# Side-chain replacements in a nanobody directed at a GTP-binding protein

The target was a GTP-binding protein from *Robiginitomaculum* sp., possibly a single domain of it.

Target sequence: MSHVQHELVQKFPEKKEQIHNLKMNDSHFARLFDEYHELNRRVHRIESRGTDRSDETMEDIKKQRIILLDELINILEK

Starting nanobody, numbered sequentially along the chain: DVQLVESGGGLVQPGGSLRLSCAASESLSNIPLMAWYRQGPGEQRELVAVISIGGRTKYADSVKGRFTISRDNAKNMVYLLMSNLRPEDTAVYYCNRGLRDPWGQGTQVTVSS

The predicted pose of the binder on its target:
Amino acid sequence: MSHVQHELVQKFPEKKEQIHNLKMNDSHFARLFDEYHELNRRVHRIESRGTDRSDETMEDIKKQRIILLDELINILEK
Amino acid sequence: DVQLVESGGGLVQPGGSLRLSCAASESLSNIPLMAWYRQGPGEQRELVAVISIGGRTKYADSVKGRFTISRDNAKNMVYLLMSNLRPEDTAVYYCNRGLRDPWGQGTQVTVSS
Repeated sequence: MSHVQHELVQKFPEKKEQIHNLKMNDSHFARLFDEYHELNRRVHRIESRGTDRSDETMEDIKKQRIILLDELINILEK
Repeated sequence: DVQLVESGGGLVQPGGSLRLSCAASESLSNIPLMAWYRQGPGEQRELVAVISIGGRTKYADSVKGRFTISRDNAKNMVYLLMSNLRPEDTAVYYCNRGLRDPWGQGTQVTVSS
């Protein structure tokens, strides 16, 4: 489904063990991961409702999601 | 819930500058995103700028090159430096952690000659 495609493990399947280890052992990574995942859930909830108000809100949430993804990628590439 | 208190608004002439401040009741080191929003009369609240805990930023197109968001995790503060202000920047400005209740009362910015 579309929200599964945005999950970090689905974007980087070769890093699955690294992602799981960081989520469990690095509180900074875990906070970024949890917020990124929450924003994905919010986007999918808005998309499933299809309301006009959601277009501006969804675009704002997507901007926030991109910035968190960049943070997560930066950690994973170290 | 994180309590957020906005300040630094006021009346300013076009072309002027203001720095808005946001004091957080919790440590910012635990908050992955902080953002500034604004709401003009009769308008919906819109994202102005966002900053991640790692310092990455994004801006609304309408404010790019004029506004700068920053955060000082040691002081539990988020700032919005606004320069080259225009009348259309007139709004109540809010600090928030990503469209989450509760919202603060905001700080009024009025740009008028």

Nothing was measured experimentally; all structures and effects on binding were computed predictions.

## K to R at position 58

Replacing K with R at position 58, in CDR2, left predicted binding essentially unchanged. Lysine lay against target K63 and I66, and arginine against I66 and I67, apparently an even trade. The starting nanobody remained the parent sequence, the best design so far.

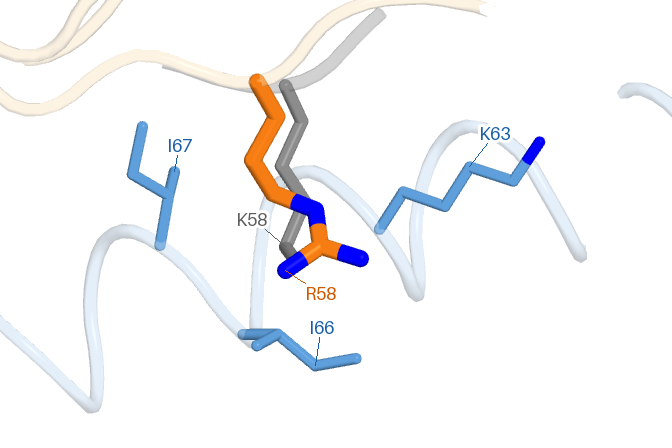
K to R at position 58, with the old side chain gray, the new one orange and target K63, I66 and I67 blue. The close-ups each come from a single predicted structure, whose polar contacts are dashed; the text counts only contacts that most of the models share.

## G to L at position 98

G to L at position 98, in CDR3, was predicted to impair binding severely and was discarded. The glycine backbone had hydrogen-bonded to target R42. The variant could not be placed reliably on the target, so a poor fit of leucine's branched, nonpolar side chain was only a conjecture.

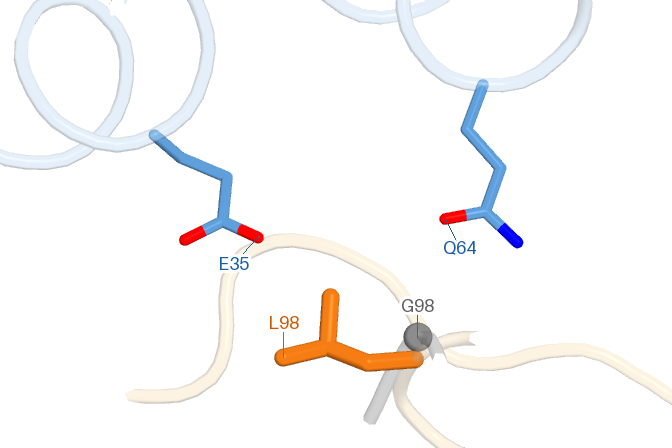
G to L at position 98, with target E35 and Q64.

## I to D at position 51 and R to S at position 56

These two CDR2 replacements together had no clear predicted effect and were not kept. Position 51 lost only a marginal contact with target I67. Serine gave up arginine's salt bridge to target E71 and its wider packing, but hydrogen-bonded to E71 through both backbone and side chain, which may have compensated.

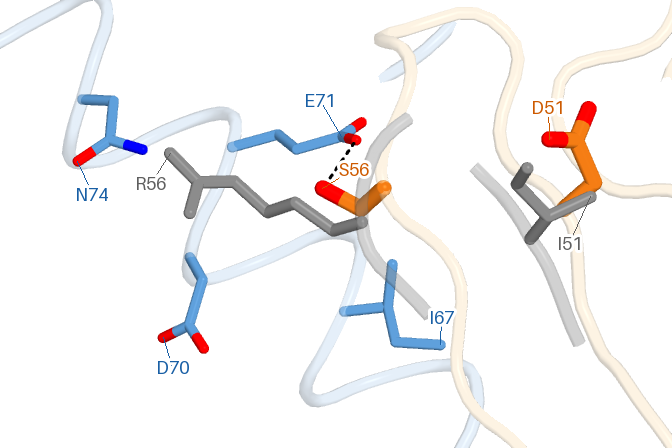
I to D at position 51 and R to S at position 56, with target I67, D70, E71 and N74.

## L to T at position 99

Predicted binding was stronger with L to T at position 99, and this CDR3 variant became the parent sequence. Threonine kept the backbone hydrogen bond to target R42 and packed against R42 and E56 instead of I61. Binder Y37 also gained a hydrogen bond to target E56. A smaller, polar residue probably suited these charged surroundings better than leucine.

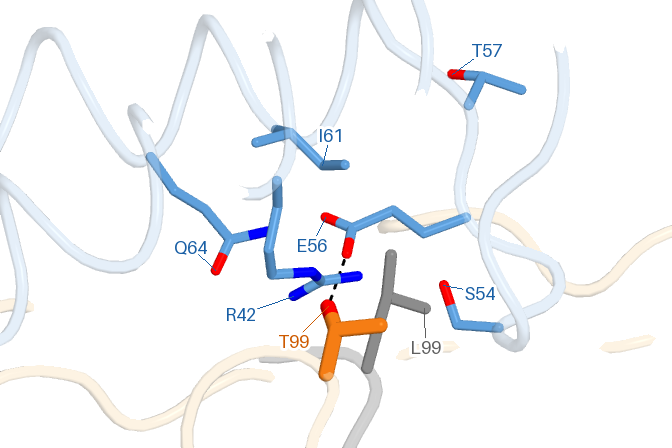
L to T at position 99, with target R42, E56 and I61.

## V to P at position 50 and G to N at position 98

The predicted effect of this pair was positive, and both entered the parent sequence. In CDR2, proline kept valine's contact with target Q64 and added the hydrophobic I67. Asparagine retained the backbone bond to target R42 and added side-chain hydrogen bonds to E35 and R42. Binder Y37 lost its bond to target Q64. Neither replacement was tested alone, so the gain could not be apportioned.

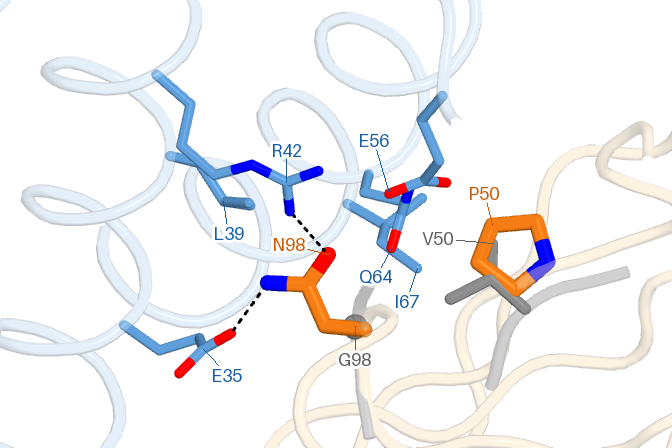
V to P at position 50 and G to N at position 98, with target E35, R42, Q64 and I67.

## G to Q at position 54

With G to Q at position 54, in CDR2, predicted binding was much weaker, and glycine was retained. The backbone hydrogen bond to target E71 survived and glutamine added packing there, so the contacts did not explain the loss. The loop may need a conformation that glycine adopts more easily.

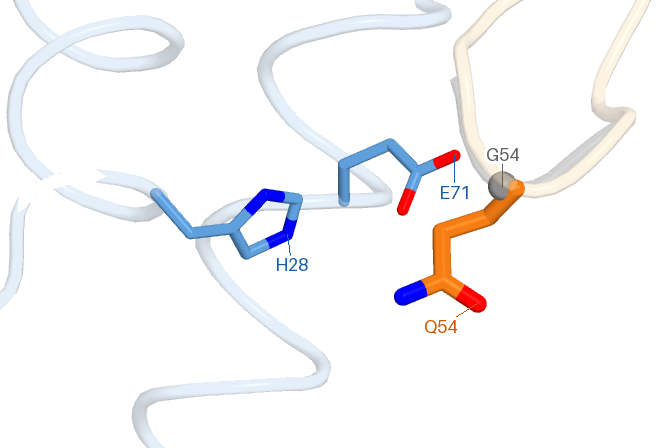
G to Q at position 54, with target H28 and E71.

## N to W at position 30 and N to M at position 98

Predicted binding was about the same after these replacements, and neither was kept. In CDR1, tryptophan still lay against target R31, now hydrogen-bonding through its backbone. Methionine traded asparagine's side-chain bonds for packing against target E35, E38 and L39, while binder R97 and R100 gained salt bridges to target E35 and E38, respectively. Gains and losses apparently balanced.

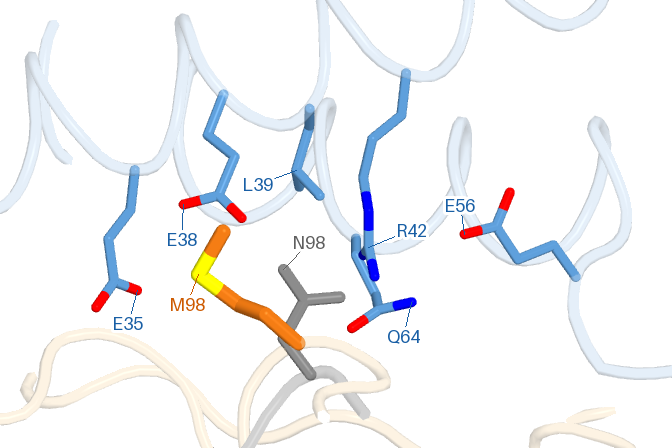
N to M at position 98, with target E35, E38, L39 and R42.

## S to G at position 52

S to G at position 52, in CDR2, greatly reduced predicted binding and was rejected. Serine had rested against target I67 and E71 and hydrogen-bonded to the latter, whereas glycine scarcely reached either. Removing the side chain probably left this part of the target helix poorly covered.

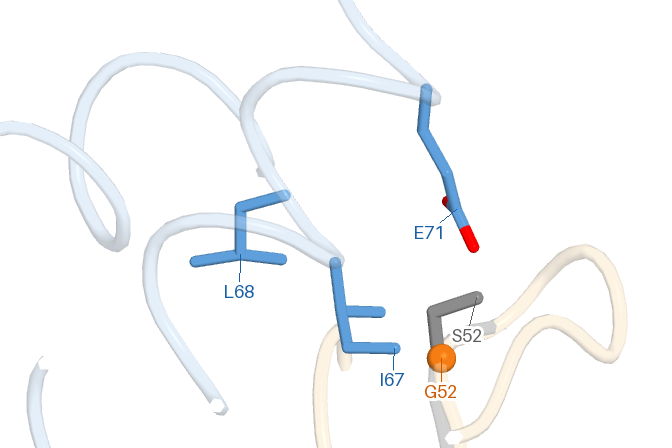
S to G at position 52, with target I67, L68 and E71.

## T to R at position 99

T to R at position 99 was predicted to improve binding and joined the parent sequence. Threonine had by then contacted only target E56. Arginine formed salt bridges with target D55, E56 and D60 and a hydrogen bond to the D55 backbone. Matching this acidic patch with a long, positive side chain seemingly outweighed repulsion from nearby target R42.

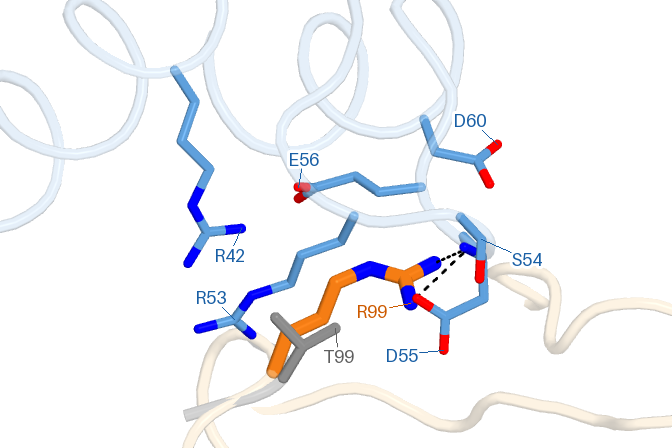
T to R at position 99, with target R42, D55, E56 and D60.

## P to G at position 50 and Y to F at position 59

This CDR2 double variant was predicted to bind far worse and was dropped. Glycine lost proline's packing against target Q64 and only grazed I67, while either aromatic residue at position 59 hardly met target K63. Lost packing or rigidity at position 50 was the likelier cause, although the trial did not isolate it.

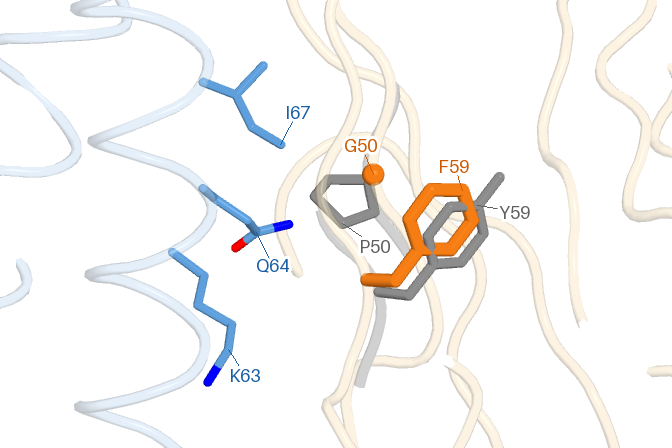
P to G at position 50 and Y to F at position 59, with target K63, Q64 and I67.

## P to D at position 50 and G to H at position 54

Together these replacements had a strongly negative predicted effect and were not adopted. The nanobody sat differently on the target: position 50 left target Q64 and I67 for a salt bridge with R31, and position 54 left target E71 for E35, E38 and L39. The new contacts apparently could not make up for the original arrangement.

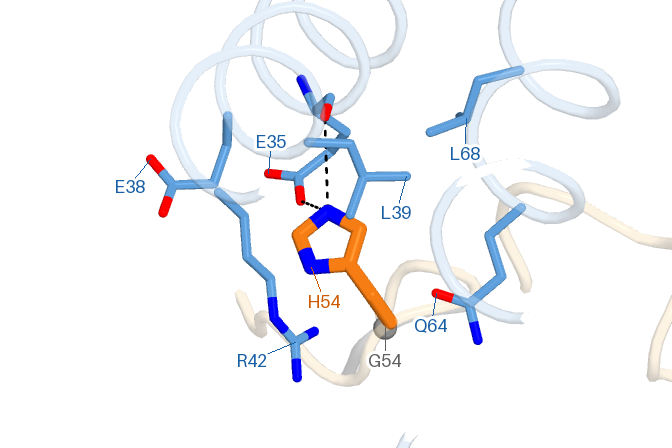
G to H at position 54, with the old binder overlaid on the new pose beside target E35, E38 and L39.

## S to F at position 52

S to F at position 52 made little difference to predicted binding, so serine stayed. Phenylalanine lost the hydrogen bond to target E71 but still packed against I67 and E71 and also reached L32. The nanobody shifted, and its L47 lost packing against target D60 and K63. Added hydrophobic contact may have offset these losses.

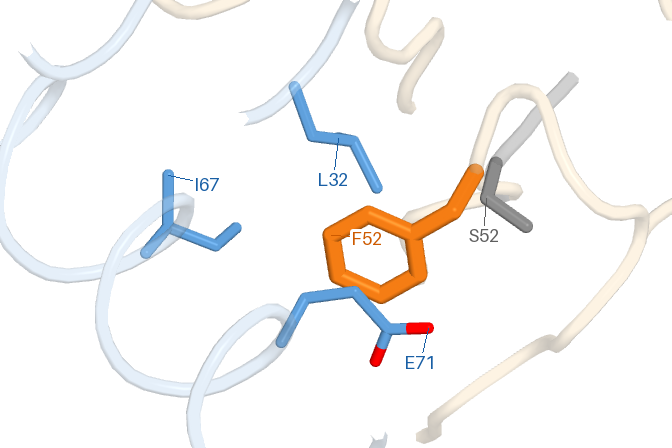
S to F at position 52, with the old binder overlaid on the new pose beside target L32, I67 and E71.

## L to Y at position 33 and T to P at position 57

Predicted binding was sharply reduced by this pair, which was discarded. In CDR1, leucine had nestled against target Q64, I67 and L68, whereas the CDR2 threonine only brushed I67. No dependable complex emerged for the variant. Tyrosine may have been too large, or proline may have distorted the backbone.

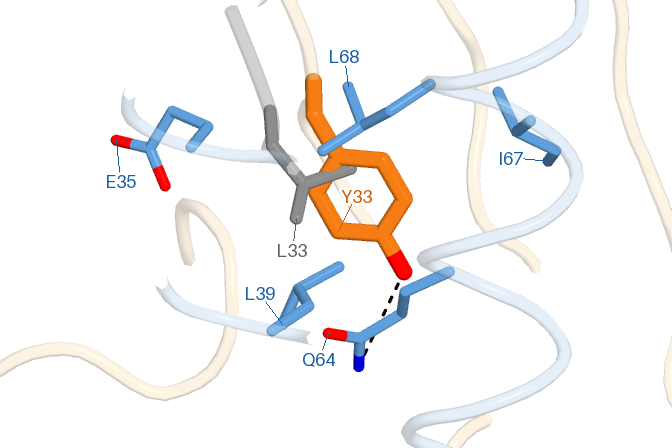
L to Y at position 33, with target Q64, I67 and L68.

## N to G at position 30 and G to S at position 54

These replacements were predicted to impair binding and were not kept. Glycine lost asparagine's side-chain contacts with target R31, holding it only by a backbone bond. Serine added a hydrogen bond to target E71, but binder R99 lost its salt bridge to target D60. Either replacement could have been responsible.

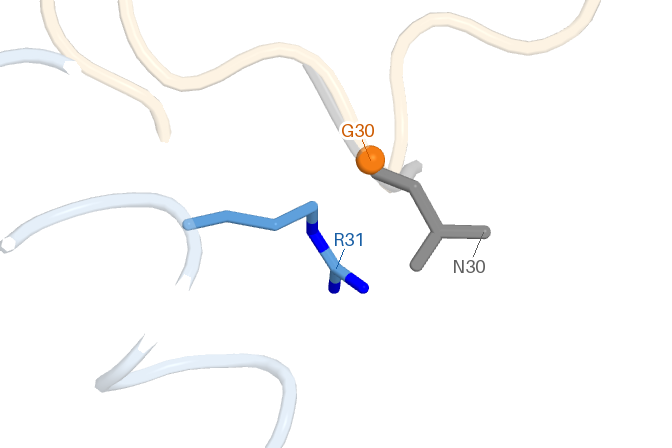
N to G at position 30, with target R31.

## R to G at position 99

Predicted binding was weaker with R to G at position 99, and arginine was retained. Glycine made only glancing contact with target D55 and E56, and the salt bridges to the acidic patch disappeared. Binder Y37 regained a hydrogen bond to target E56, seemingly too little to replace the charge pairing.

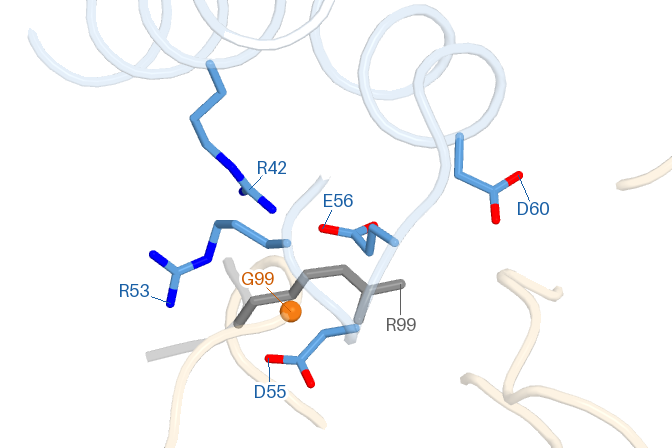
R to G at position 99, with target D55, E56 and D60.

## R to Y at position 56

The predicted effect of R to Y at position 56 was negative, so the parent sequence stood. Tyrosine still touched target D70 and E71 but lost the I67 contact and the E71 salt bridge, and binder S52 also lost packing. Unlike serine earlier, tyrosine offered E71 no substitute hydrogen bond, which may explain the loss.

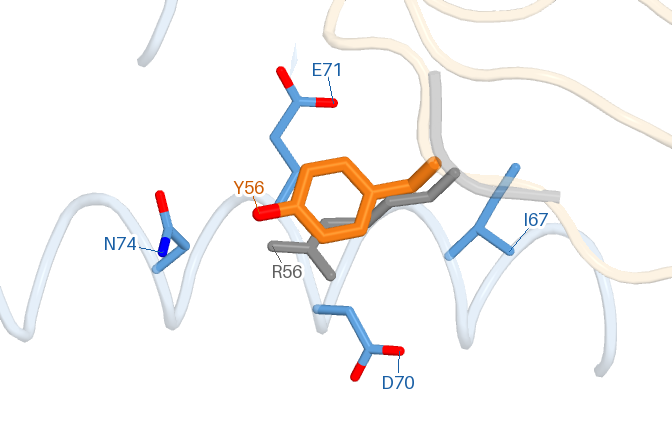
R to Y at position 56, with target I67, D70, E71 and N74.

## Y to Q at position 59

Y to Q at position 59 left predicted binding about the same and was not carried forward. Both residues merely skimmed target K63, suggesting a peripheral position. Binder L47 lost its backbone bond to target D60 without evident cost.

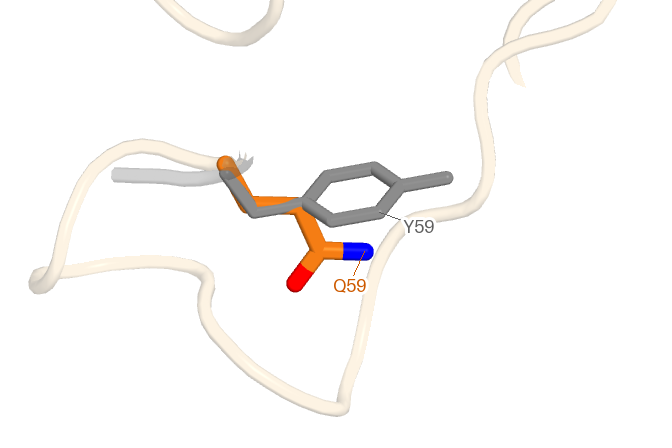
Y to Q at position 59, with no target residue near enough to draw.

## Y to K at position 59

With Y to K at position 59, predicted binding was again essentially unchanged, and tyrosine stayed. Lysine likewise hardly reached target K63, perhaps too distant for much repulsion. Changes elsewhere, including loss of the salt bridge from binder R99 to target D60, had no clear net effect.

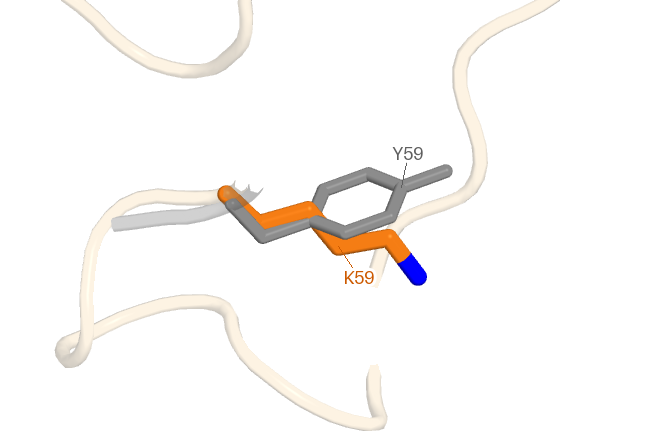
Y to K at position 59, with no target residue within drawing range.

## The resulting design and what the predictions favored

The best design carried V to P at position 50, G to N at position 98 and L to R, by way of T, at position 99. It was predicted to bind far better than the starting nanobody, with a confidently modelled interface.

Final sequence: DVQLVESGGGLVQPGGSLRLSCAASESLSNIPLMAWYRQGPGEQRELVAPISIGGRTKYADSVKGRFTISRDNAKNMVYLLMSNLRPEDTAVYYCNRNRRDPWGQGTQVTVSS

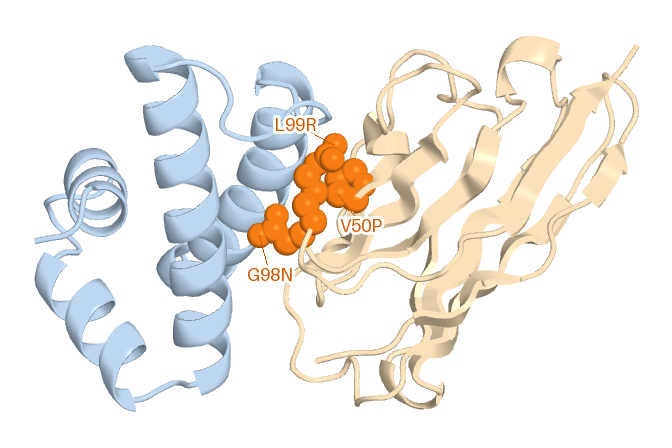
The final complex, with the target pale blue, the binder pale orange and side chains differing from the start as orange spheres.

The predictions favored nonpolar packing around target Q64, I67 and L68, supplied by binder L33 and P50, with framework L47 alongside. Around target E71, they favored a side chain able to pack at binder position 52, either serine or phenylalanine, and a salt-bridging or hydrogen-bonding residue at position 56.

In CDR3, arginine was the best residue tried at position 99, facing target D55, E56 and D60. Position 98 accommodated asparagine, bonded to target E35, E38 and R42, or methionine, each tested alongside another replacement. Binder R100 paired with target E35, and binder N30 and P32 covered target R31. Position 59 tolerated varied chemistry, and position 58 accepted either lysine or arginine.

The predictions disfavored glycine at positions 52 and 99, leucine at 98, tyrosine at 56 and glutamine at 54. Every other variant that replaced binder G54, P50 or L33 was also predicted to bind worse, although those replacements were only tested in pairs.